Researcher: How does a nanobody cover a helical surface where greasy side chains lie right beside charged ones? That is the problem at this site on the flagellar protein FliT from Clostridium.

The target sequence is: MNNEMERYKELSKSMLDALEKEDYDEFDSLLYKRQEIIDSFTENNDSDYFEVLYDKYDIKSIDMKMKRLLRKYIENTKTEIKEYKLKMQSNESYISVKKENINIFSKRV

The starting nanobody is: EVQLVESGGGLVQPGGSLRLSCAASGFLFFLYAMSWVRQAPGKGLEWVATISNFDGDTDYVDSVKGRFTISRDNAKKSLYLQMNSLRAEDTAVYYCAAVLEFLRLLGGGFDYRGQGTLVTVSS

The predicted pose of the binder on its target:
């Protein structure tokens, strides 16, 4: 409970590990769990507190590693990441569904 | 409550400039890639530009490269679009949009979008 940012960091580390192993199903599962923590802080108006803890726990370094790795995989035309991208495009994101009563960008293509 | 409020649109002559602003509230702004998208009359939405939170990387649709500059200020929770050398084809409603960084790289849709601000480029 008081350890939500420790859990956020552990989820982020697990996401990086899953990405390094190219386990995109596990990565997607972990991303949704991590998003639940983001949603909790948003609902409680704890955005400034989350930002302080995000910096304190150095979560940015983990996210930067994941970003670089994903960019590398996309540029190298990895078949599995292209299939994952198609899955994400066809899925209703839990964020989009949750935010439909606000100004959300629809999945119009 | 999430809000994205665009401003700075208006009527401008070809070759002119405008600066759009977007004020964000109610979400963890610093975690989101921020984008401008536009909708010309009778057309679908077109992605214009994106700025990453993590490293400040920017990307633009080819038709605006060298003319438009996206920027952000995380302390003010604000997104900007400097538009120079405007052309008639830039006429559109411009929307501020947000998406979590990893969903952007994976091709996901936007999580939030504002109401838009109209830019008209006409003589």
């Amino acid at each position: 409970m008081n350890n939500e940012m420790e859990r956020y960091k552990e989820l982020s580390k697990s996401m990086l590990d899953a990405l390094e192993k190219e386990d995109y199903d596990e990565f997607d599962s972990l991303l949704y769990k991590r998003q639940e923590i983001i949603d909790s802080f948003t609902e409680n108006n704890d955005s400034d507190y989350f930002e302080v803890l995000y910096d304190k726990y150095d979560i940015k370094s983990i996210d930067m590693k994941m970003k670089r790795l994903l960019r590398k995989y996309i540029e190298n035309t990895k078949t599995e990441i292209k299939e994952y991208k198609l899955k994400m495009q066809s899925n209703e994101s839990y964020i989009s569904v949750k935010k439909e009563n606000i100004n959300i960008f629809s999945k119009r293509v | 409550e999430v809000q994205l409020v665009e401003s700075g649109g208006g009527l401008v002559q070809p070759g002119g400039s405008l600066r759009l602003s977007c004020a964000a509230s109610g979400f963890l702004f610093f975690l989101y890639a921020m984008s401008w998208v536009r909708q010309a009359p009778g057309k679908g939405l077109e992605w214009v530009a994106t700025i990453s939170n993590f490293d400040g990387d920017t990307d633009y649709v080819d038709s605006v490269k060298g003319r438009f500059t996206i920027s952000r200020d995380n302390a003010k929770k604000s997104l900007y679009l400097q538009m120079n050398s405007l052309r008639a084809e830039d006429t559109a409603v411009y929307y501020c949009a947000a998406v979590l960084e990893f969903l952007r790289l994976l091709g996901g849709g936007f999580d939030y979008r504002g109401q838009g601000t109209l830019v008209t480029v006409s003589s």

Modeller: It has to bury the nonpolar patches without stranding the charges. All structures and binding effects here are predicted, and none is measured. Numbering runs sequentially along each chain, not by an antibody scheme. Each design is made from, and compared with, the best so far, called the reference.

Researcher: What do N53D, D57I and L103F do to the starting nanobody?

Modeller: The design scores above it and becomes the reference. In CDR2, D53 gains a salt bridge to target K67, while I57 gives up one to target R71, which binder E101 picks up as the pose shifts. In CDR3, L103 only grazes target L31, whereas F103 lies against target L31, Y32 and Q35. Both the added bridge and the broader packing may help.

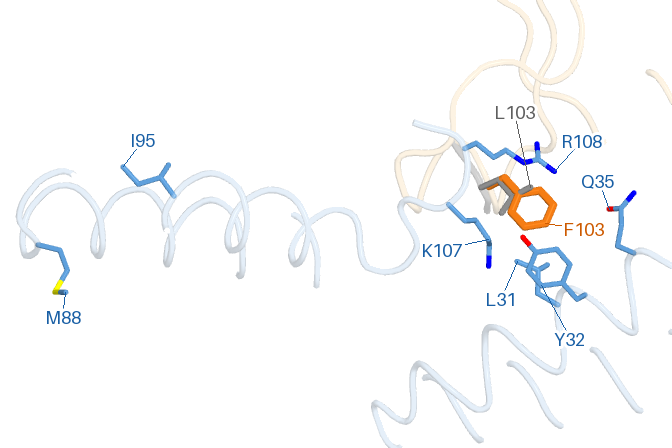
L103F is shown near target L31, Y32 and Q35, with the old side chain gray, the new one orange and target residues blue. Only one of the repeated predictions is pictured each time, with dashes for its possible hydrogen bonds; the description keeps to bonds found in a majority of the models.

Researcher: And L28I, F103E and R104A?

Modeller: They are strongly favored by the calculation, and all three carry forward. R104A removes a positive charge from beside target R71. In CDR1, I28 keeps target S47 and F50 but loses I38, and E103 surrenders the ring's packing. Relief of repulsion plausibly outweighs those losses, though no edit is isolated.

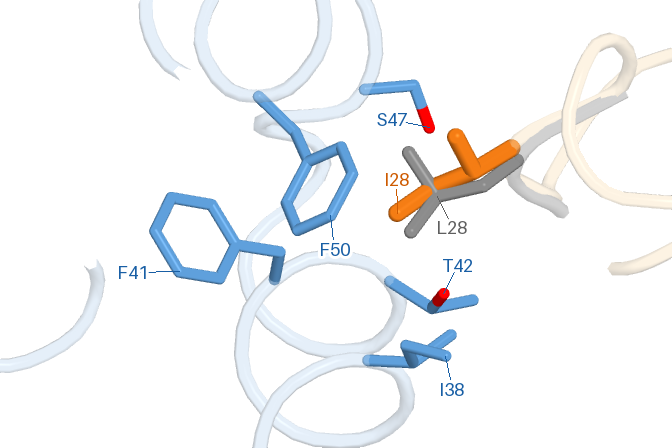
L28I is shown with target I38, S47 and F50.

Researcher: What about I28L, L100N and F102L?

Modeller: That design scores far below the reference. L28 regains target I38, but N100 loses it. F102 reaches target L31, D63, M66, K67 and L70, while leucine retains only M66 and K67, so it probably underfills that space.

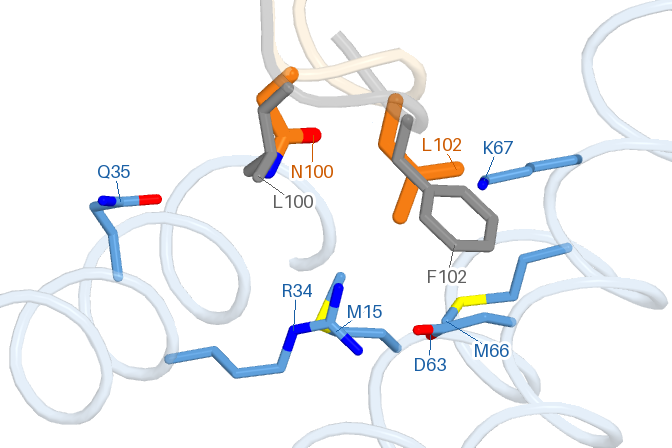
F102L and L100N appear near target Q35, M66 and K67, with the old binder laid onto the new pose.

Researcher: How do I28P, D53N and D55E fare?

Modeller: They are predicted to be strongly deleterious. Neutral N53 loses the bridge to target K67, and the longer E55 pairs with target R68 instead of K67 and R71. P28 trades target F50 for I38. Breaking up the acidic cluster around that lysine is a likely cost.

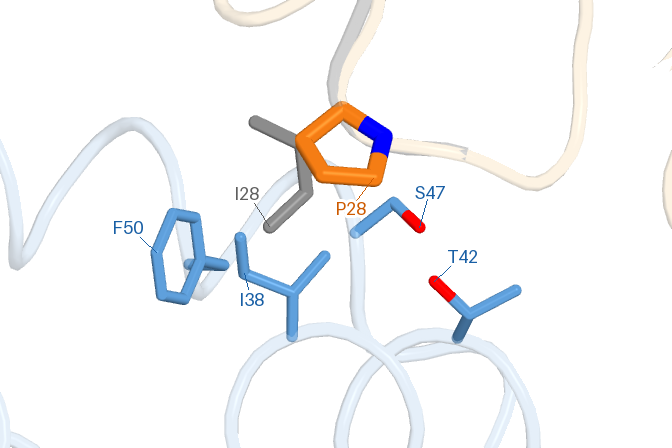
I28P appears near target I38, S47 and F50, with the old binder laid onto the new pose.

Researcher: Suppose the edits are G26Q, I28V and L106Y.

Modeller: The calculation strongly disfavors them. Q26 only skims the target, V28 adds target I38, and Y106 adds target D28 while keeping target F27. The pose shifts, moving binder L105 from target K67 to I74. These contacts do not readily explain so large a drop.

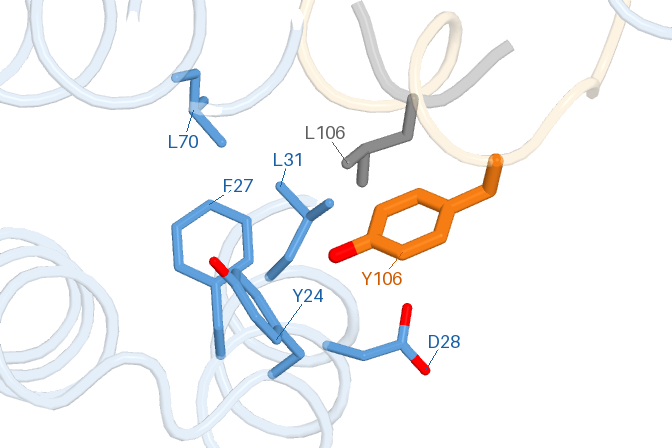
L106Y is shown with target F27, D28 and L31.

Researcher: What happens with L100Q and E103F?

Modeller: The pair is predicted to be beneficial and gives the new reference. Where glutamate merely brushes target Q35, F103 again covers target L31, Y32 and Q35. Q100 keeps target I38 but loses Q35, and binder I28 now reaches I38 too. The restored ring seems the likelier contributor, although the two edits are not separated.

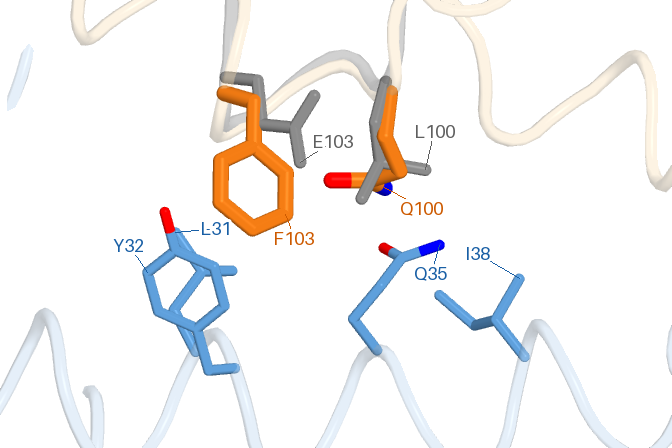
E103F and L100Q are shown with target L31, Y32, Q35 and I38.

Researcher: And F30T with L106Y?

Modeller: This scores far below the reference. F30 rests against target F50, E51 and Y54, whereas threonine offers just a hydrogen bond to E51. Y106 gains a hydrogen bond to target D28, but in the shifted pose binder D53 and D55 both lose target K67. The new bonds apparently cannot replace the lost packing and bridges.

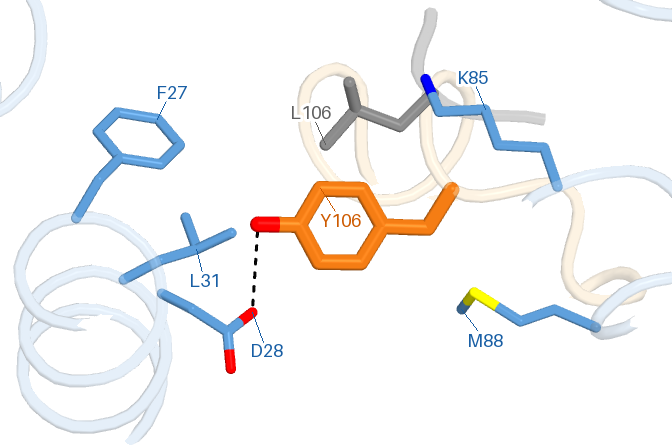
L106Y appears near target F27, D28 and L31, with the old binder laid onto the new pose.

Researcher: What comes of E101Y, F102A and F103D?

Modeller: They are strongly disfavored. Y101 lies against target M66, K67 and L70 but cannot form glutamate's bridges to K67 and R71. A102 hardly reaches the target, and D103 has no lasting contact. CDR3 thus loses its charge pairing and both phenylalanines at once, and any of these losses could matter.

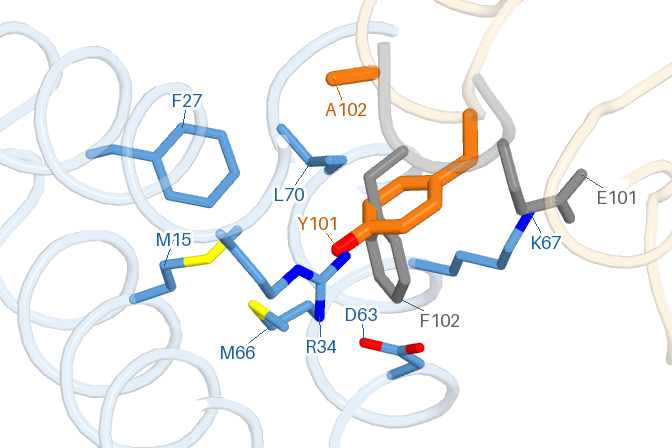
F102A and E101Y appear near target M66, K67 and L70, with the old binder laid onto the new pose.

Researcher: How about I28W, F54Y and F102Q?

Modeller: The design scores far lower, and its placement is too uncertain to read new contacts. In the reference, I28 sits against target I38, S47 and F50, and F54 against target K60, M64 and K67. Crowding at either site, or making the extensively packed binder position 102 polar, could be responsible.

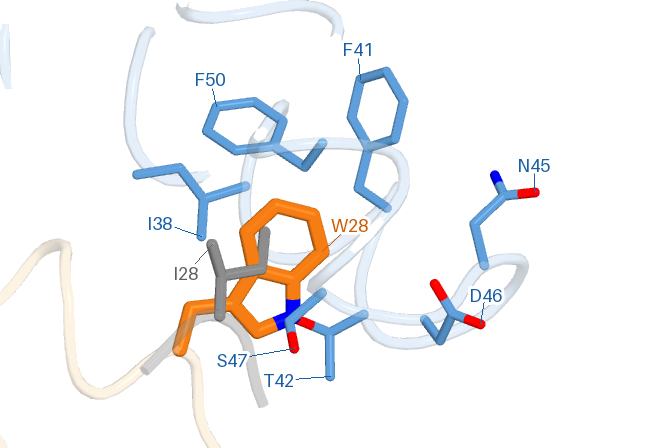
I28W is shown with target I38, S47 and F50.

Researcher: What do E101D and F103R give?

Modeller: Their predicted effect is strongly deleterious. The shorter D101 still bridges to target K67 but not R71, and R103 only grazes target L31 in place of the ring's broad contact. Binder D55 also loses its bridge to K67. This suggests that an acid's reach matters alongside its charge, though the arginine may share the blame.

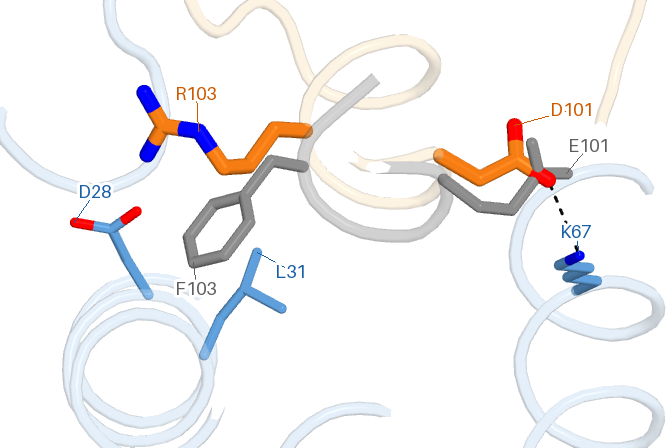
F103R and E101D appear near target D28, L31 and K67, with the old binder laid onto the new pose.

Researcher: And I28L with Q100G?

Modeller: That scores below the reference. L28 touches the same target residues as isoleucine, but G100 has no side chain to lay on target I38. Framework K77 also loses its bridge to target D48. Lost contacts and perhaps a floppier CDR3 could account for the decline.

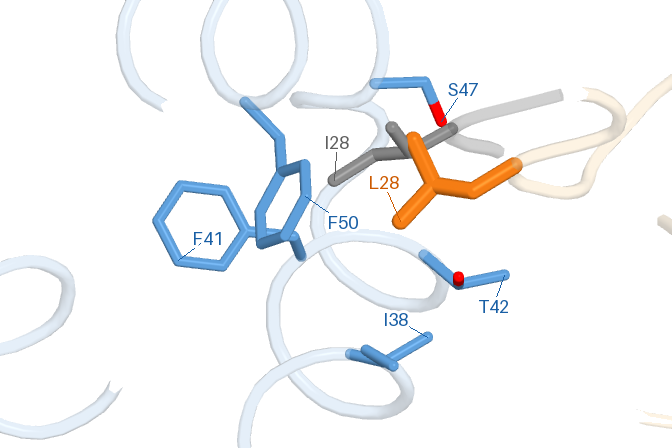
I28L is shown with target I38, S47 and F50.

Researcher: Where do F30Y, Q100L and F103Y land?

Modeller: Far below the reference. Y30 loses target F50, L100 only brushes target Q35 and I38, and Y103 keeps target L31 but exchanges target Y32 and Q35 for M88. Since earlier references carry L100, the added hydroxyls are the likelier problem, perhaps because burying them is costly.

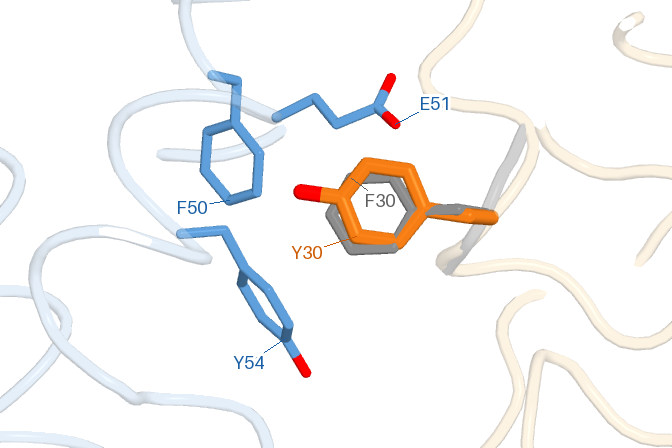
F30Y appears near target F50, E51 and Y54, with the old binder laid onto the new pose.

Researcher: What about I28L, I57D and Q100G?

Modeller: The calculation strongly disfavors this, a larger drop than for I28L and Q100G alone. As before, L28 keeps its contacts and G100 has none. D57 replaces packing against target R71 with a salt bridge, but the pose shifts, and binder D53, F54 and D55 lose target K67, K60 and M64 respectively. In this background, the extra acid appears to unsettle the rest of CDR2.

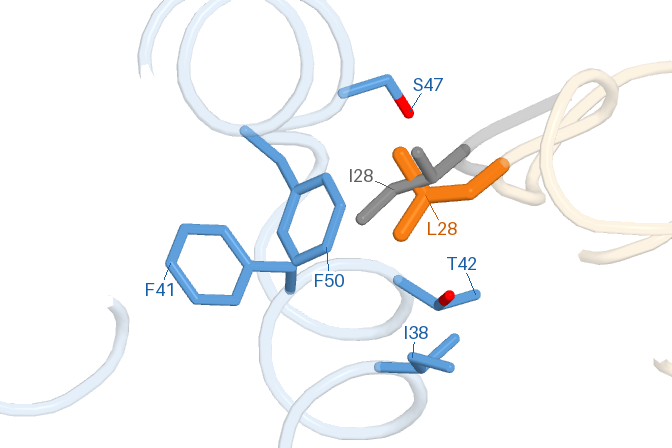
I28L is shown among target I38, F41, S47 and F50.

Researcher: How do F27H and F103M compare?

Modeller: They score below the reference. Binder position 27 only skims target T42 and S47 with either side chain. M103 holds target L31 and Q35 but loses target Y32, suggesting that a flexible nonpolar chain only partly substitutes for the flat ring.

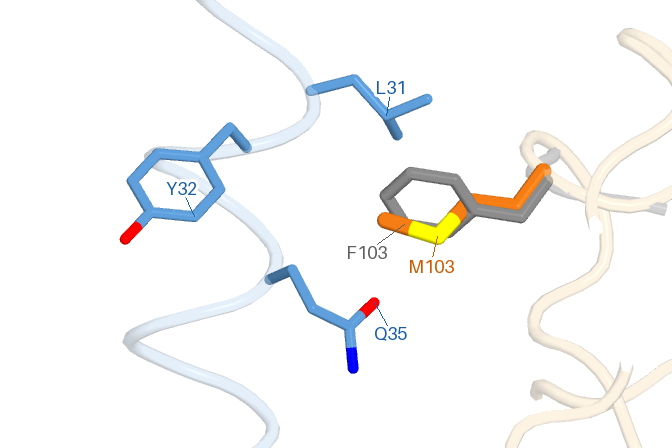
F103M is shown with target L31, Y32 and Q35.

Researcher: And I57D, E101D and F103R together?

Modeller: They are predicted to be strongly deleterious. D57 bridges to target R71, but D101 loses that partner, R103 gives up the ring's packing, and binder D55 loses target K67. The added acid does not rescue the E101D and F103R pair.

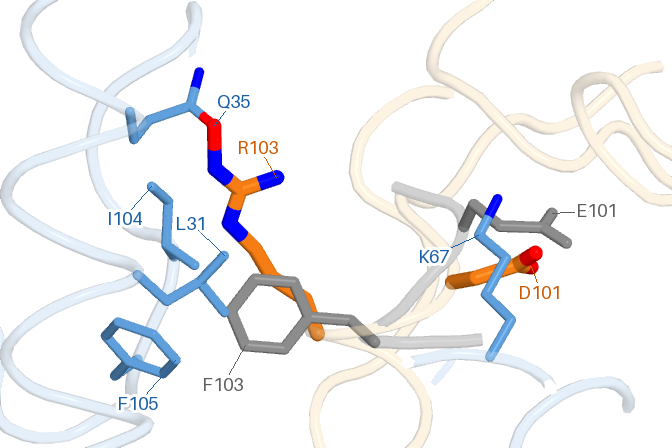
F103R and E101D appear near target L31, Q35 and K67, with the old binder laid onto the new pose.

Researcher: What follows from S52E, F103L and L106F?

Modeller: The design is strongly disfavored. Unlike serine, E52 bridges to target K67 and R71, yet binder D53 loses its bridge and binder I57 its packing. L103 retains only target L31, while F106 settles on target L70. The new acid may simply compete with its neighbors while packing shrinks at position 103.

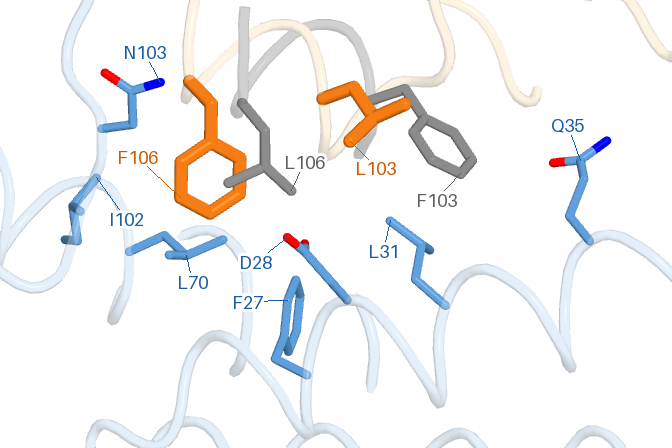
L106F and F103L are shown with target L31, Q35 and L70.

Researcher: Consider G26L, D55I and L105W.

Modeller: That scores far below the reference. L26 stays peripheral, and W105 moves from target K67 to Y24, L70 and I74. I55 swaps bridges to target K67 and R71 for a backbone hydrogen bond to R71, and binder D53 loses its bridge too. More nonpolar contact seemingly fails to pay for the lost charge pairs.

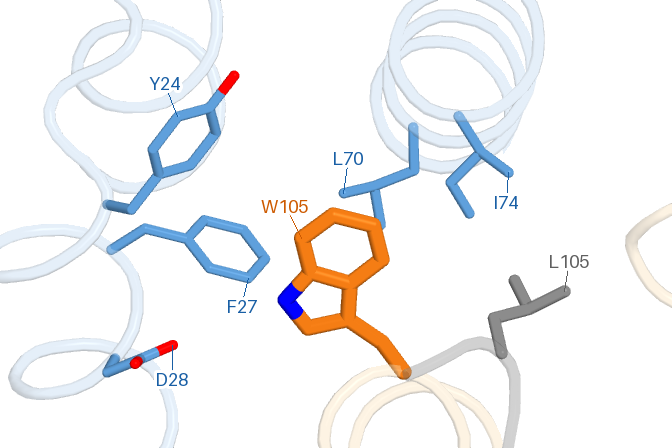
L105W appears near target Y24, L70 and I74, with the old binder laid onto the new pose.

Researcher: What do I28L, E101G and F102W do?

Modeller: The calculation strongly disfavors them. W102 keeps all of phenylalanine's partners and adds target F27, but G101 forfeits both salt bridges. In the shifted pose, L28 loses target I38, and binder L31 loses target I38 and F50. The missing acid, the bulkier ring or both may be at fault.

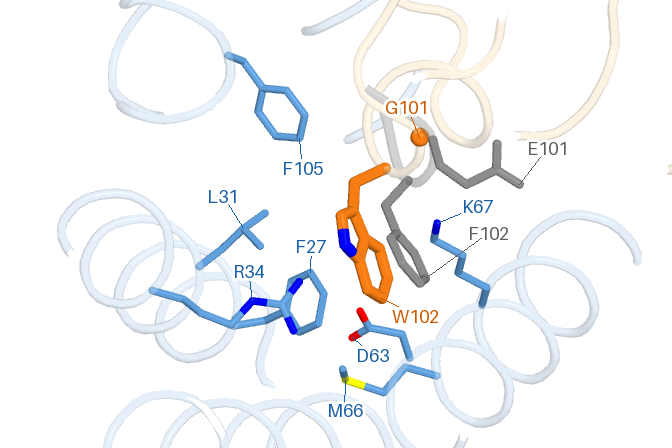
F102W and E101G appear near target F27, M66 and K67, with the old binder laid onto the new pose.

Researcher: And L31N, S52K and F102S?

Modeller: They score far lower, with no reliable pose to inspect. In the reference, binder L31 lies against target I38, F50 and Y54, and binder F102 is broadly packed. Both become small and polar, while K52 would bring positive charge near target R71. Each is a plausible cost.

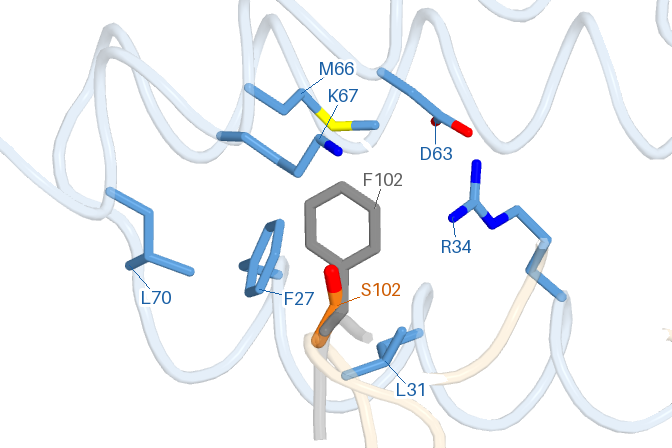
F102S appears near target L31, M66, K67 and L70, with the variant laid onto the earlier design's pose.

Researcher: Which design is best overall?

Modeller: The reference formed by L100Q and E103F. Relative to the start it carries L28I, N53D, D57I, L100Q, L103F and R104A. It scores far above the start, and its interface is predicted with confidence.

Its sequence is: EVQLVESGGGLVQPGGSLRLSCAASGFIFFLYAMSWVRQAPGKGLEWVATISDFDGITDYVDSVKGRFTISRDNAKKSLYLQMNSLRAEDTAVYYCAAVQEFFALLGGGFDYRGQGTLVTVSS

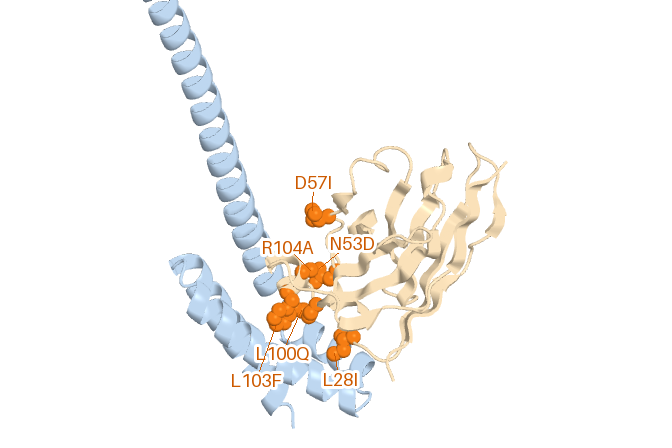
The final complex shows the target in pale blue and the binder in pale orange, with side chains that differ from the start as orange spheres.

Researcher: So what does this target want from a binder?

Modeller: The predictions favor nonpolar packing around a well-placed acidic cluster, though edits made in groups leave individual roles inferred. In CDR1, I28, F30 and L31 cover the target's I38, F50 and Y54 patch, helped by a side chain at CDR3 position 100. Phenylalanine is favored at binder 102, against target L31, M66 and L70, and at 103, against target L31, Y32 and Q35. Binder D53, D55 and E101 pair with target K67, the latter two also with R71, while binder F54 and I57 pack alongside and framework K77 meets target D48.

The predictions also favor a small neutral residue at binder 104, keeping positive charge away from target K67 and R71. They disfavor designs that shrink the key rings or make them polar, alter the acids' lengths, or crowd in more acids at binder 52 or 57. A new contact appears to be worth little if it displaces those already holding the loops against the target.